Designing a minibinder against bacterial ribosomal protein uL29

A phenylalanine stands out from a helix in the middle of the binding site, offering a broad nonpolar face among polar and charged neighbours. It belongs to the target, uL29, a protein of the bacterial large ribosomal subunit.

Target sequence: MKLKEFREQTSEELKKQLEETHQELFNLRFRLSTKQLVNHREVRRVKRKIARLETLLTERELGIR

Starting binder, 89 residues: SEEEENERIREASREMIAAIRRRDGREVLRKLKEVLDAAERRGDRAFELELIRELLRIMRSLIRHLALTGYPEEILEELERREEEVERQ

That phenylalanine is target F26, and the binder meets it with helices 1 and 3. All structures and effects on binding here come from computation, and none is measured. Each candidate is made from the best design so far, called the reference, and compared with it. Mutations always refer to the binder; note that both chains begin with an E54.

1. Binder I17 rests against target Q23, while binder S61 hydrogen-bonds to target H22 and E54. How does I17M+S61M affect predicted binding relative to the starting design? Result: It probably underperforms the reference. No reliable bound structure emerges. Methionine at 61 gives up the hydroxyl and may crowd a small polar site, though the effects of the two mutations cannot be separated.

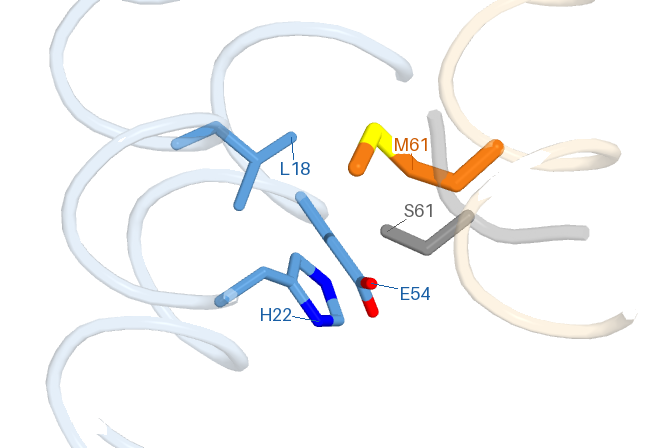
S61M beside target L18, H22 and E54, with the old side chain gray, the new one orange and target residues blue. Each close-up shows one of several predicted models, with close polar atoms joined by dashes; the description keeps to bonds found in a majority of the models.

2. Binder I17 touches target Q23, and binder I58 lies against target H22 and F26. Does I17L+I58E retain, exceed or fall short of the reference's binding? Result: It is predicted to fall short. Its placement on the target is uncertain. A plausible cost is burying a carboxylate where isoleucine meets two rings, but I17L may contribute too.

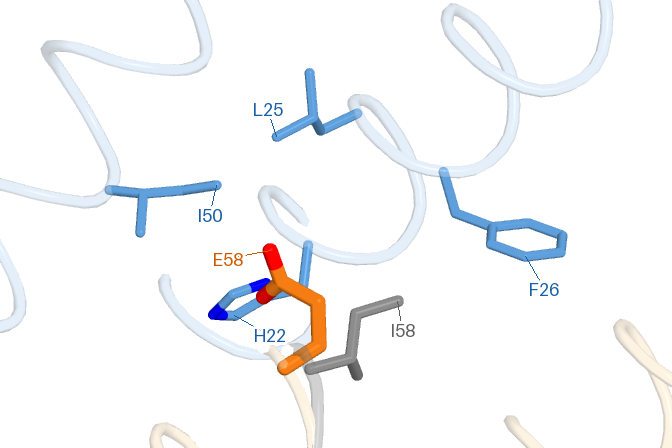
I58E, overlaid on the reference pose, with target H22, L25, F26 and I50.

3. Binder E54 lies along target R29 and forms a salt bridge with it. Does E54F leave binding better or worse? Result: Worse, by prediction. The new contacts cannot be assigned with confidence. The charge pair is necessarily gone, but the trouble may instead be fitting a rigid, bulky ring beside target R29.

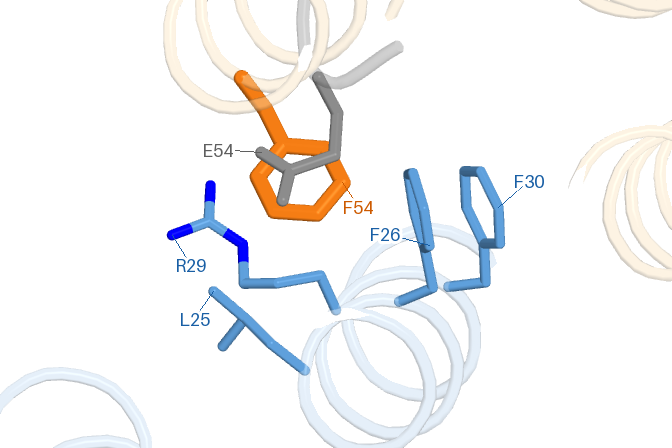
E54F near target L25, F26, R29 and F30.

4. Binder S61 hydrogen-bonds to target H22 and E54, and binder loop residue L66 leans on target K15 and E19. How does S61K+L66W compare with the reference in affinity? Result: Its computed affinity falls short. The complex is not modelled convincingly. Both replacements are larger than the originals, so crowding at either site could be responsible.

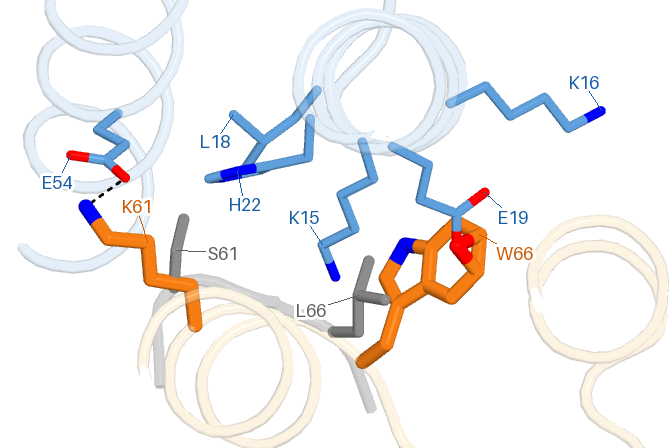
S61K+L66W among target K15, K16, L18, E19, H22 and E54.

5. Binder R64 only grazes target T58 and E61. Binder H65 nestles among target L18, E54, L57 and T58 and hydrogen-bonds to target E61. What does R64M+H65R do to modelled binding? Result: It probably underperforms the reference. No dependable arrangement is found. A long, charged arginine may fit poorly where the compact histidine ring provides both packing and a hydrogen bond, although H65R is not tested alone.

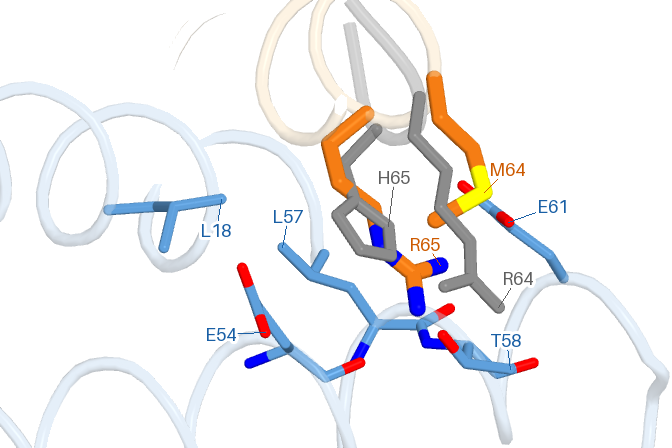
R64M+H65R, superimposed on the reference pose, with target L18, E54, L57, T58 and E61.

6. Binder E54 pairs with target R29, and binder L62 sits against target L18, E19 and H22. Does E54K+L62V retain, exceed or fall short of the reference's binding? Result: It is expected to fall short. With the bound geometry in doubt, two explanations remain open: lysine may repel target R29, and the shorter valine may leave a gap.

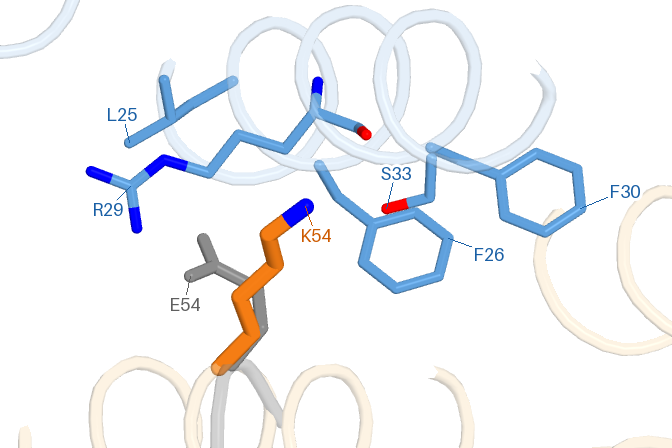
E54K, placed on the reference pose, near target F26, R29, F30 and S33.

7. Binder A67 lies in a loop and has no lasting contact with the target. Does A67V leave binding better or worse? Result: Neither; predicted binding looks about equal. Valine makes no steady contact either, which probably explains why its extra methyl groups matter so little here. The starting design remains the reference.

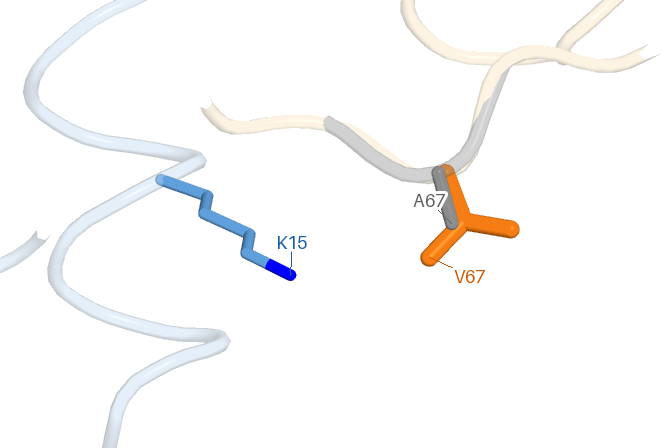
A67V shown with target K15.

8. Binder I9, on helix 1, packs against target F30. How does I9F compare with the reference in affinity? Result: It falls short in the prediction. There is no trustworthy structure to inspect. Two aromatic rings can stack favorably, but they need room and a suitable angle, which this position may not offer.

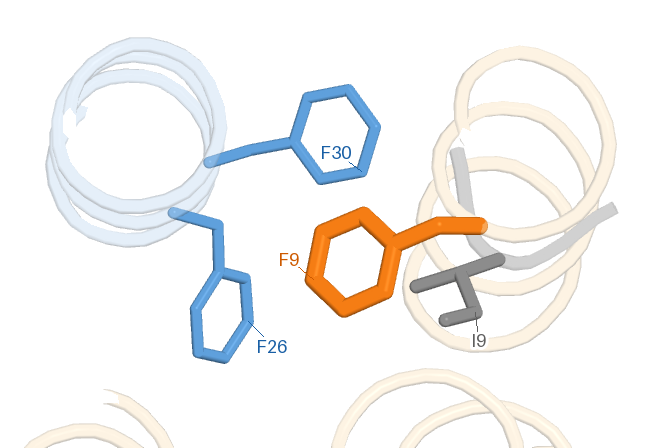
I9F beside target F26 and F30.

9. Binder L62 contacts target L18, E19 and H22, while binder H65 reaches target L18, E54, L57, T58 and E61. How does L62P+H65R affect computed binding? Result: It probably underperforms the reference. How it would dock is unclear. Proline lacks the backbone hydrogen that a helix uses for bonding and may distort helix 3, while arginine may again fit poorly.

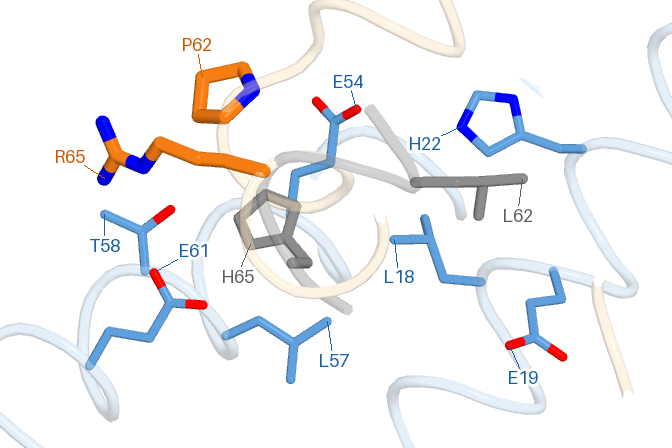
L62P+H65R, overlaid on the reference pose, with target L18, E19, H22, E54, L57, T58 and E61.

10. Binder R10 rests on target F30, and binder E54 forms its salt bridge with target R29. Does R10M+E54Q retain, exceed or fall short of the reference's binding? Result: It is predicted to exceed it, and becomes the reference. Binder M10 keeps the F30 contact, Q54 packs against target F26 and R29, and binder E50 takes over the salt bridge. The pair seems to improve packing around the target's rings while preserving a charge pair, but neither mutation can be credited alone.

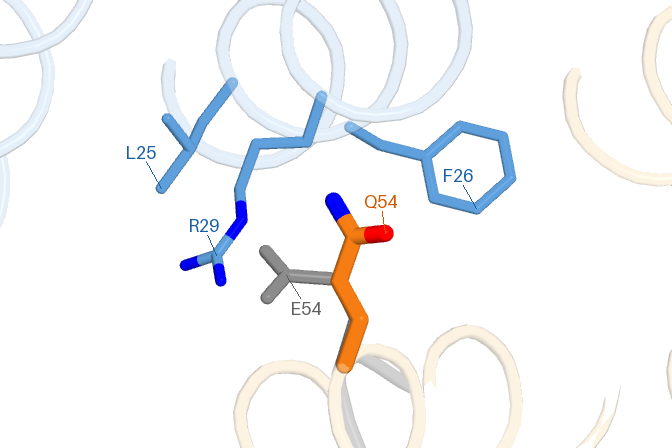
E54Q next to target L25, F26 and R29.

11. In the new reference, binder loop residue R23 forms a salt bridge with target E19, while binder A67 has no steady partner. Does R23Y+A67V leave binding better or worse? Result: Better, as modelled, and both mutations carry forward. Binder V67 now meets target K15, binder L66 loses target K15 and E19, and Y23 makes no lasting target contact. These contacts do not readily explain the gain. Since A67V alone is neutral in the starting design, R23Y or the combination may be responsible.

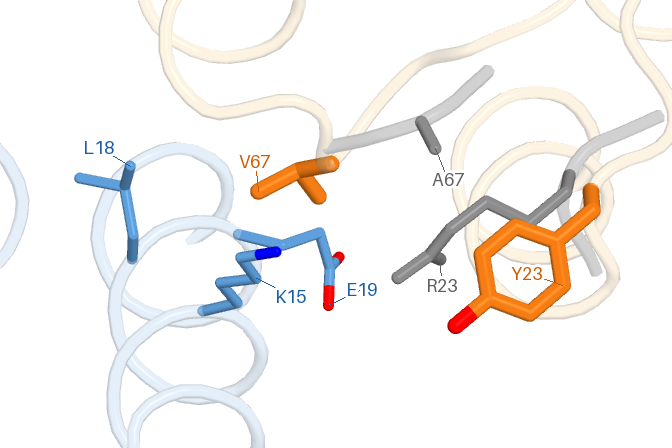
R23Y+A67V with target K15, L18 and E19, the earlier binder laid onto the candidate's pose.

12. Binder S13 lies against target F26, and binder H65 occupies its niche by target L18, E54, L57, T58 and E61. How does S13V+H65R compare with the reference in affinity? Result: Its predicted affinity falls far short. No credible complex emerges. H65R has now appeared in three losing pairs, which casts suspicion on it, though a branched valine could also crowd target F26.

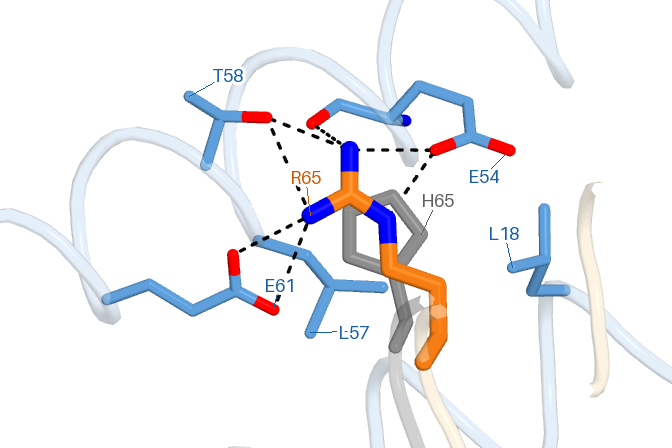
H65R among target L18, E54, L57, T58 and E61.

13. Binder I17 now touches target E19 and Q23. How does I17F affect predicted binding? Result: It probably outperforms the reference by a wide margin, and takes its place. Binder F17 keeps both contacts and extends to target H22 and F26, while binder I20 gains contact with target E19. This single mutation accounts for the improvement, most likely because its broad ring fills space beside the target's histidine and phenylalanine that isoleucine cannot reach.

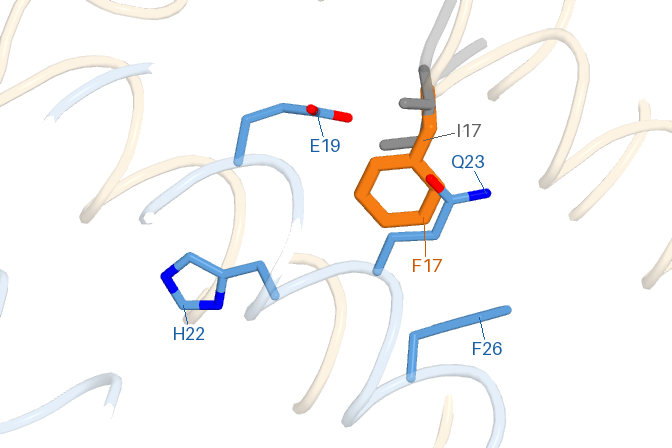
I17F with target E19, H22, Q23 and F26.

14. Binder F17 spans target E19, H22, Q23 and F26. Does F17D retain, exceed or fall short of the reference's binding? Result: It is computed to fall far short. The binder shifts on the target, and D17 merely brushes target L25. Binder R21 stops packing against target E19, and binder E50 loses its salt bridge to target R29. A short acid probably leaves the ring's space empty and may also repel target E19.

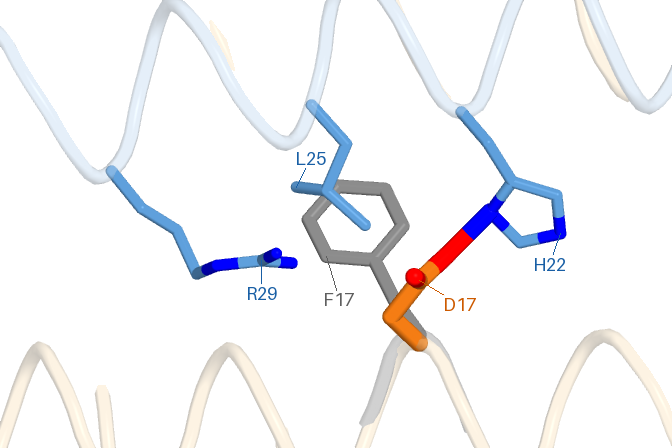
F17D with target H22, L25 and R29, the earlier binder laid onto the candidate's pose.

15. Binder F17, against target E19, H22, Q23 and F26, is again the starting point. Does F17W leave binding better or worse? Result: Neither; modelled binding looks about equal. Tryptophan reaches the same target residues, although binder I20 loses touch with target E19. The site appears to accept either aromatic face without rewarding extra size. The reference keeps F17.

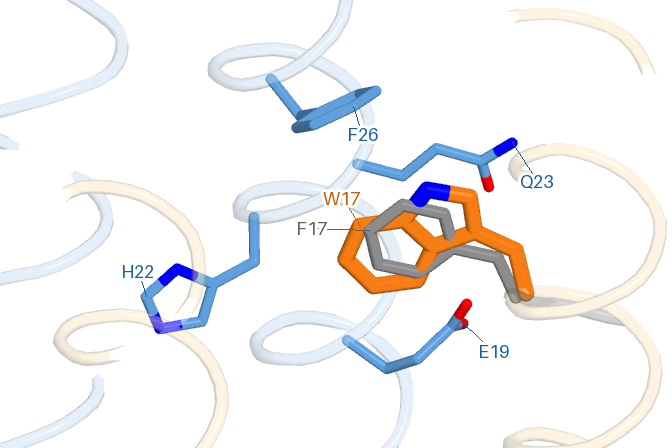
F17W beside target E19, H22, Q23 and F26.

16. Binder R14 makes only glancing contact with target Q23. How does R14D compare with the reference in affinity? Result: It is predicted to fall short. Binder D14 gains a hydrogen bond to target Q23, and binder R64 settles against target K15, L57 and E61. However, binder H65 loses target L18 and L57, and binder I20 loses target E19. The lost packing plausibly outweighs the gains, since an exposed hydrogen bond must compete with water.

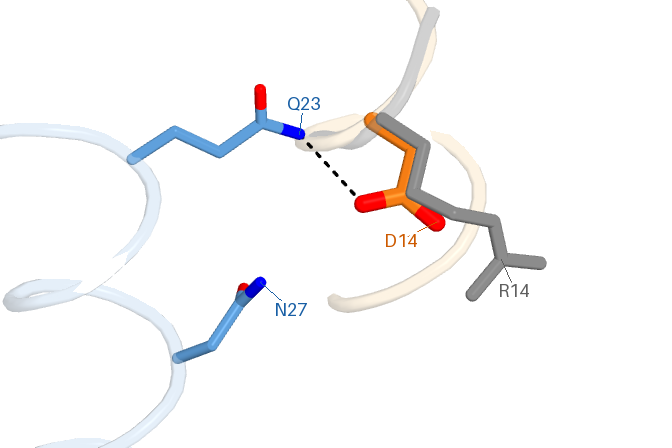
R14D near target Q23 and N27.

17. Binder R14 skims target Q23, while binder L62 fits against target L18, E19 and H22. What does R14L+L62Y do to computed binding? Result: It probably underperforms the reference by a large margin. The candidate cannot be placed reliably. Tyrosine may be too bulky for the leucine's space, but a cost from replacing R14 is also possible.

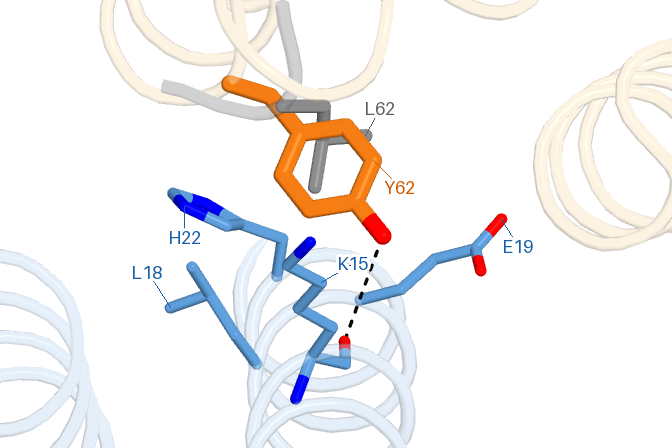
L62Y among target K15, L18, E19 and H22.

18. Binder F17 covers target E19, H22, Q23 and F26, and binder L62 adjoins target L18, E19 and H22. Does F17I+L62P retain, exceed or fall short of the reference's binding? Result: It is expected to fall far short. Its contacts are too uncertain to describe. Restoring isoleucine reverses the favorable mutation of candidate 13, and proline may additionally disrupt helix 3.

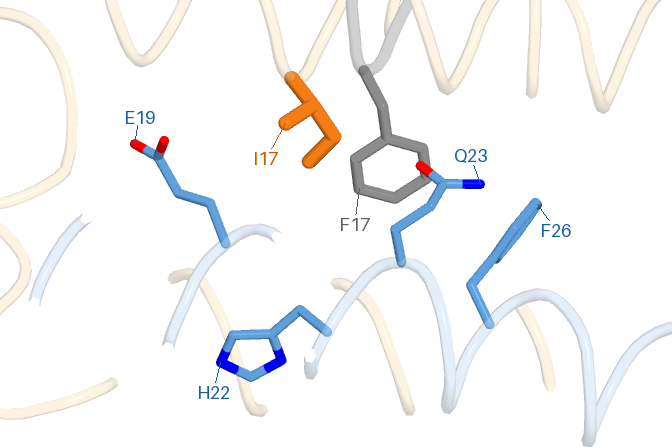
F17I with target E19, H22, Q23 and F26.

19. Binder F47 lies against target F30 and S33, and binder Q54 against target F26 and R29. Does F47V+Q54I leave binding better or worse? Result: Neither; predicted binding is about equal, and the reference stands. Binder V47 only grazes target F30, S33 and T34, while I54 keeps the glutamine's partners. Binder R57 trades its closeness to the like-charged target R29 for a salt bridge with target E54. Looser packing and better charge pairing may cancel.

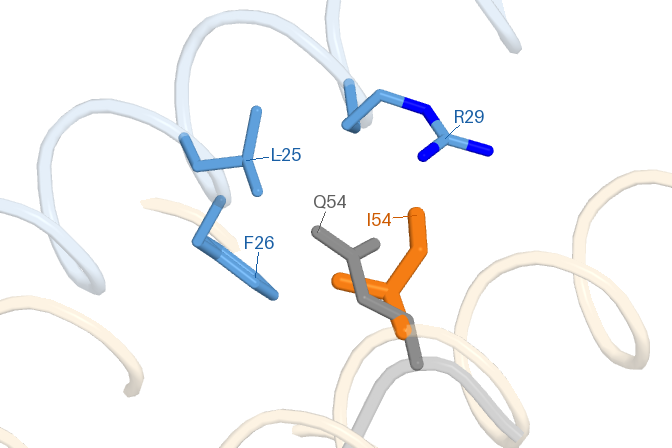
Q54I beside target L25, F26 and R29.

The best design overall is candidate 13, which carries R10M+I17F+R23Y+E54Q+A67V relative to the start. It is predicted to bind far better than the starting design, and its interface is modelled with confidence.

Final sequence: SEEEENERIMEASREMFAAIRRYDGREVLRKLKEVLDAAERRGDRAFELELIRQLLRIMRSLIRHLVLTGYPEEILEELERREEEVERQ

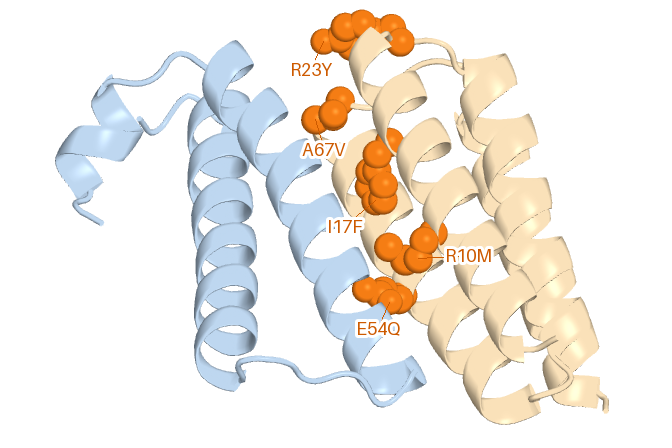
The whole final complex, with the target pale blue, the binder pale orange and the side chains that differ from the start as orange spheres.

The predictions most clearly favor an aromatic residue at binder position 17, covering target E19, H22, Q23 and F26. Phenylalanine and tryptophan serve about equally, while isoleucine and aspartate do far worse. Binder S13, L51, L55 and I58 also surround target F26, and binder N6, I9, M10 and F47 cover target F30. Several of these positions are never varied, so their role rests on modelled contacts alone. At binder position 54, glutamine or isoleucine can pack against target F26 and R29, with binder E50 supplying the salt bridge.

Further along helix 3, the favored designs keep a small polar S61 for target H22 and E54, a leucine at 62 against target L18, E19 and H22, and a compact H65 that packs by target L18 and L57 while hydrogen-bonding to target E61. These preferences are less certain because they come from paired mutations.

The predictions argue against phenylalanine at binder positions 9 and 54, and against aspartate at 14 and 17. More tentatively, they discourage an acid at 58, long side chains at 61, proline or tyrosine at 62, and arginine at 65. Overall, they favor closely fitted, largely nonpolar packing over target H22, F26 and F30, with charged partners for target E19 and R29 at the edges.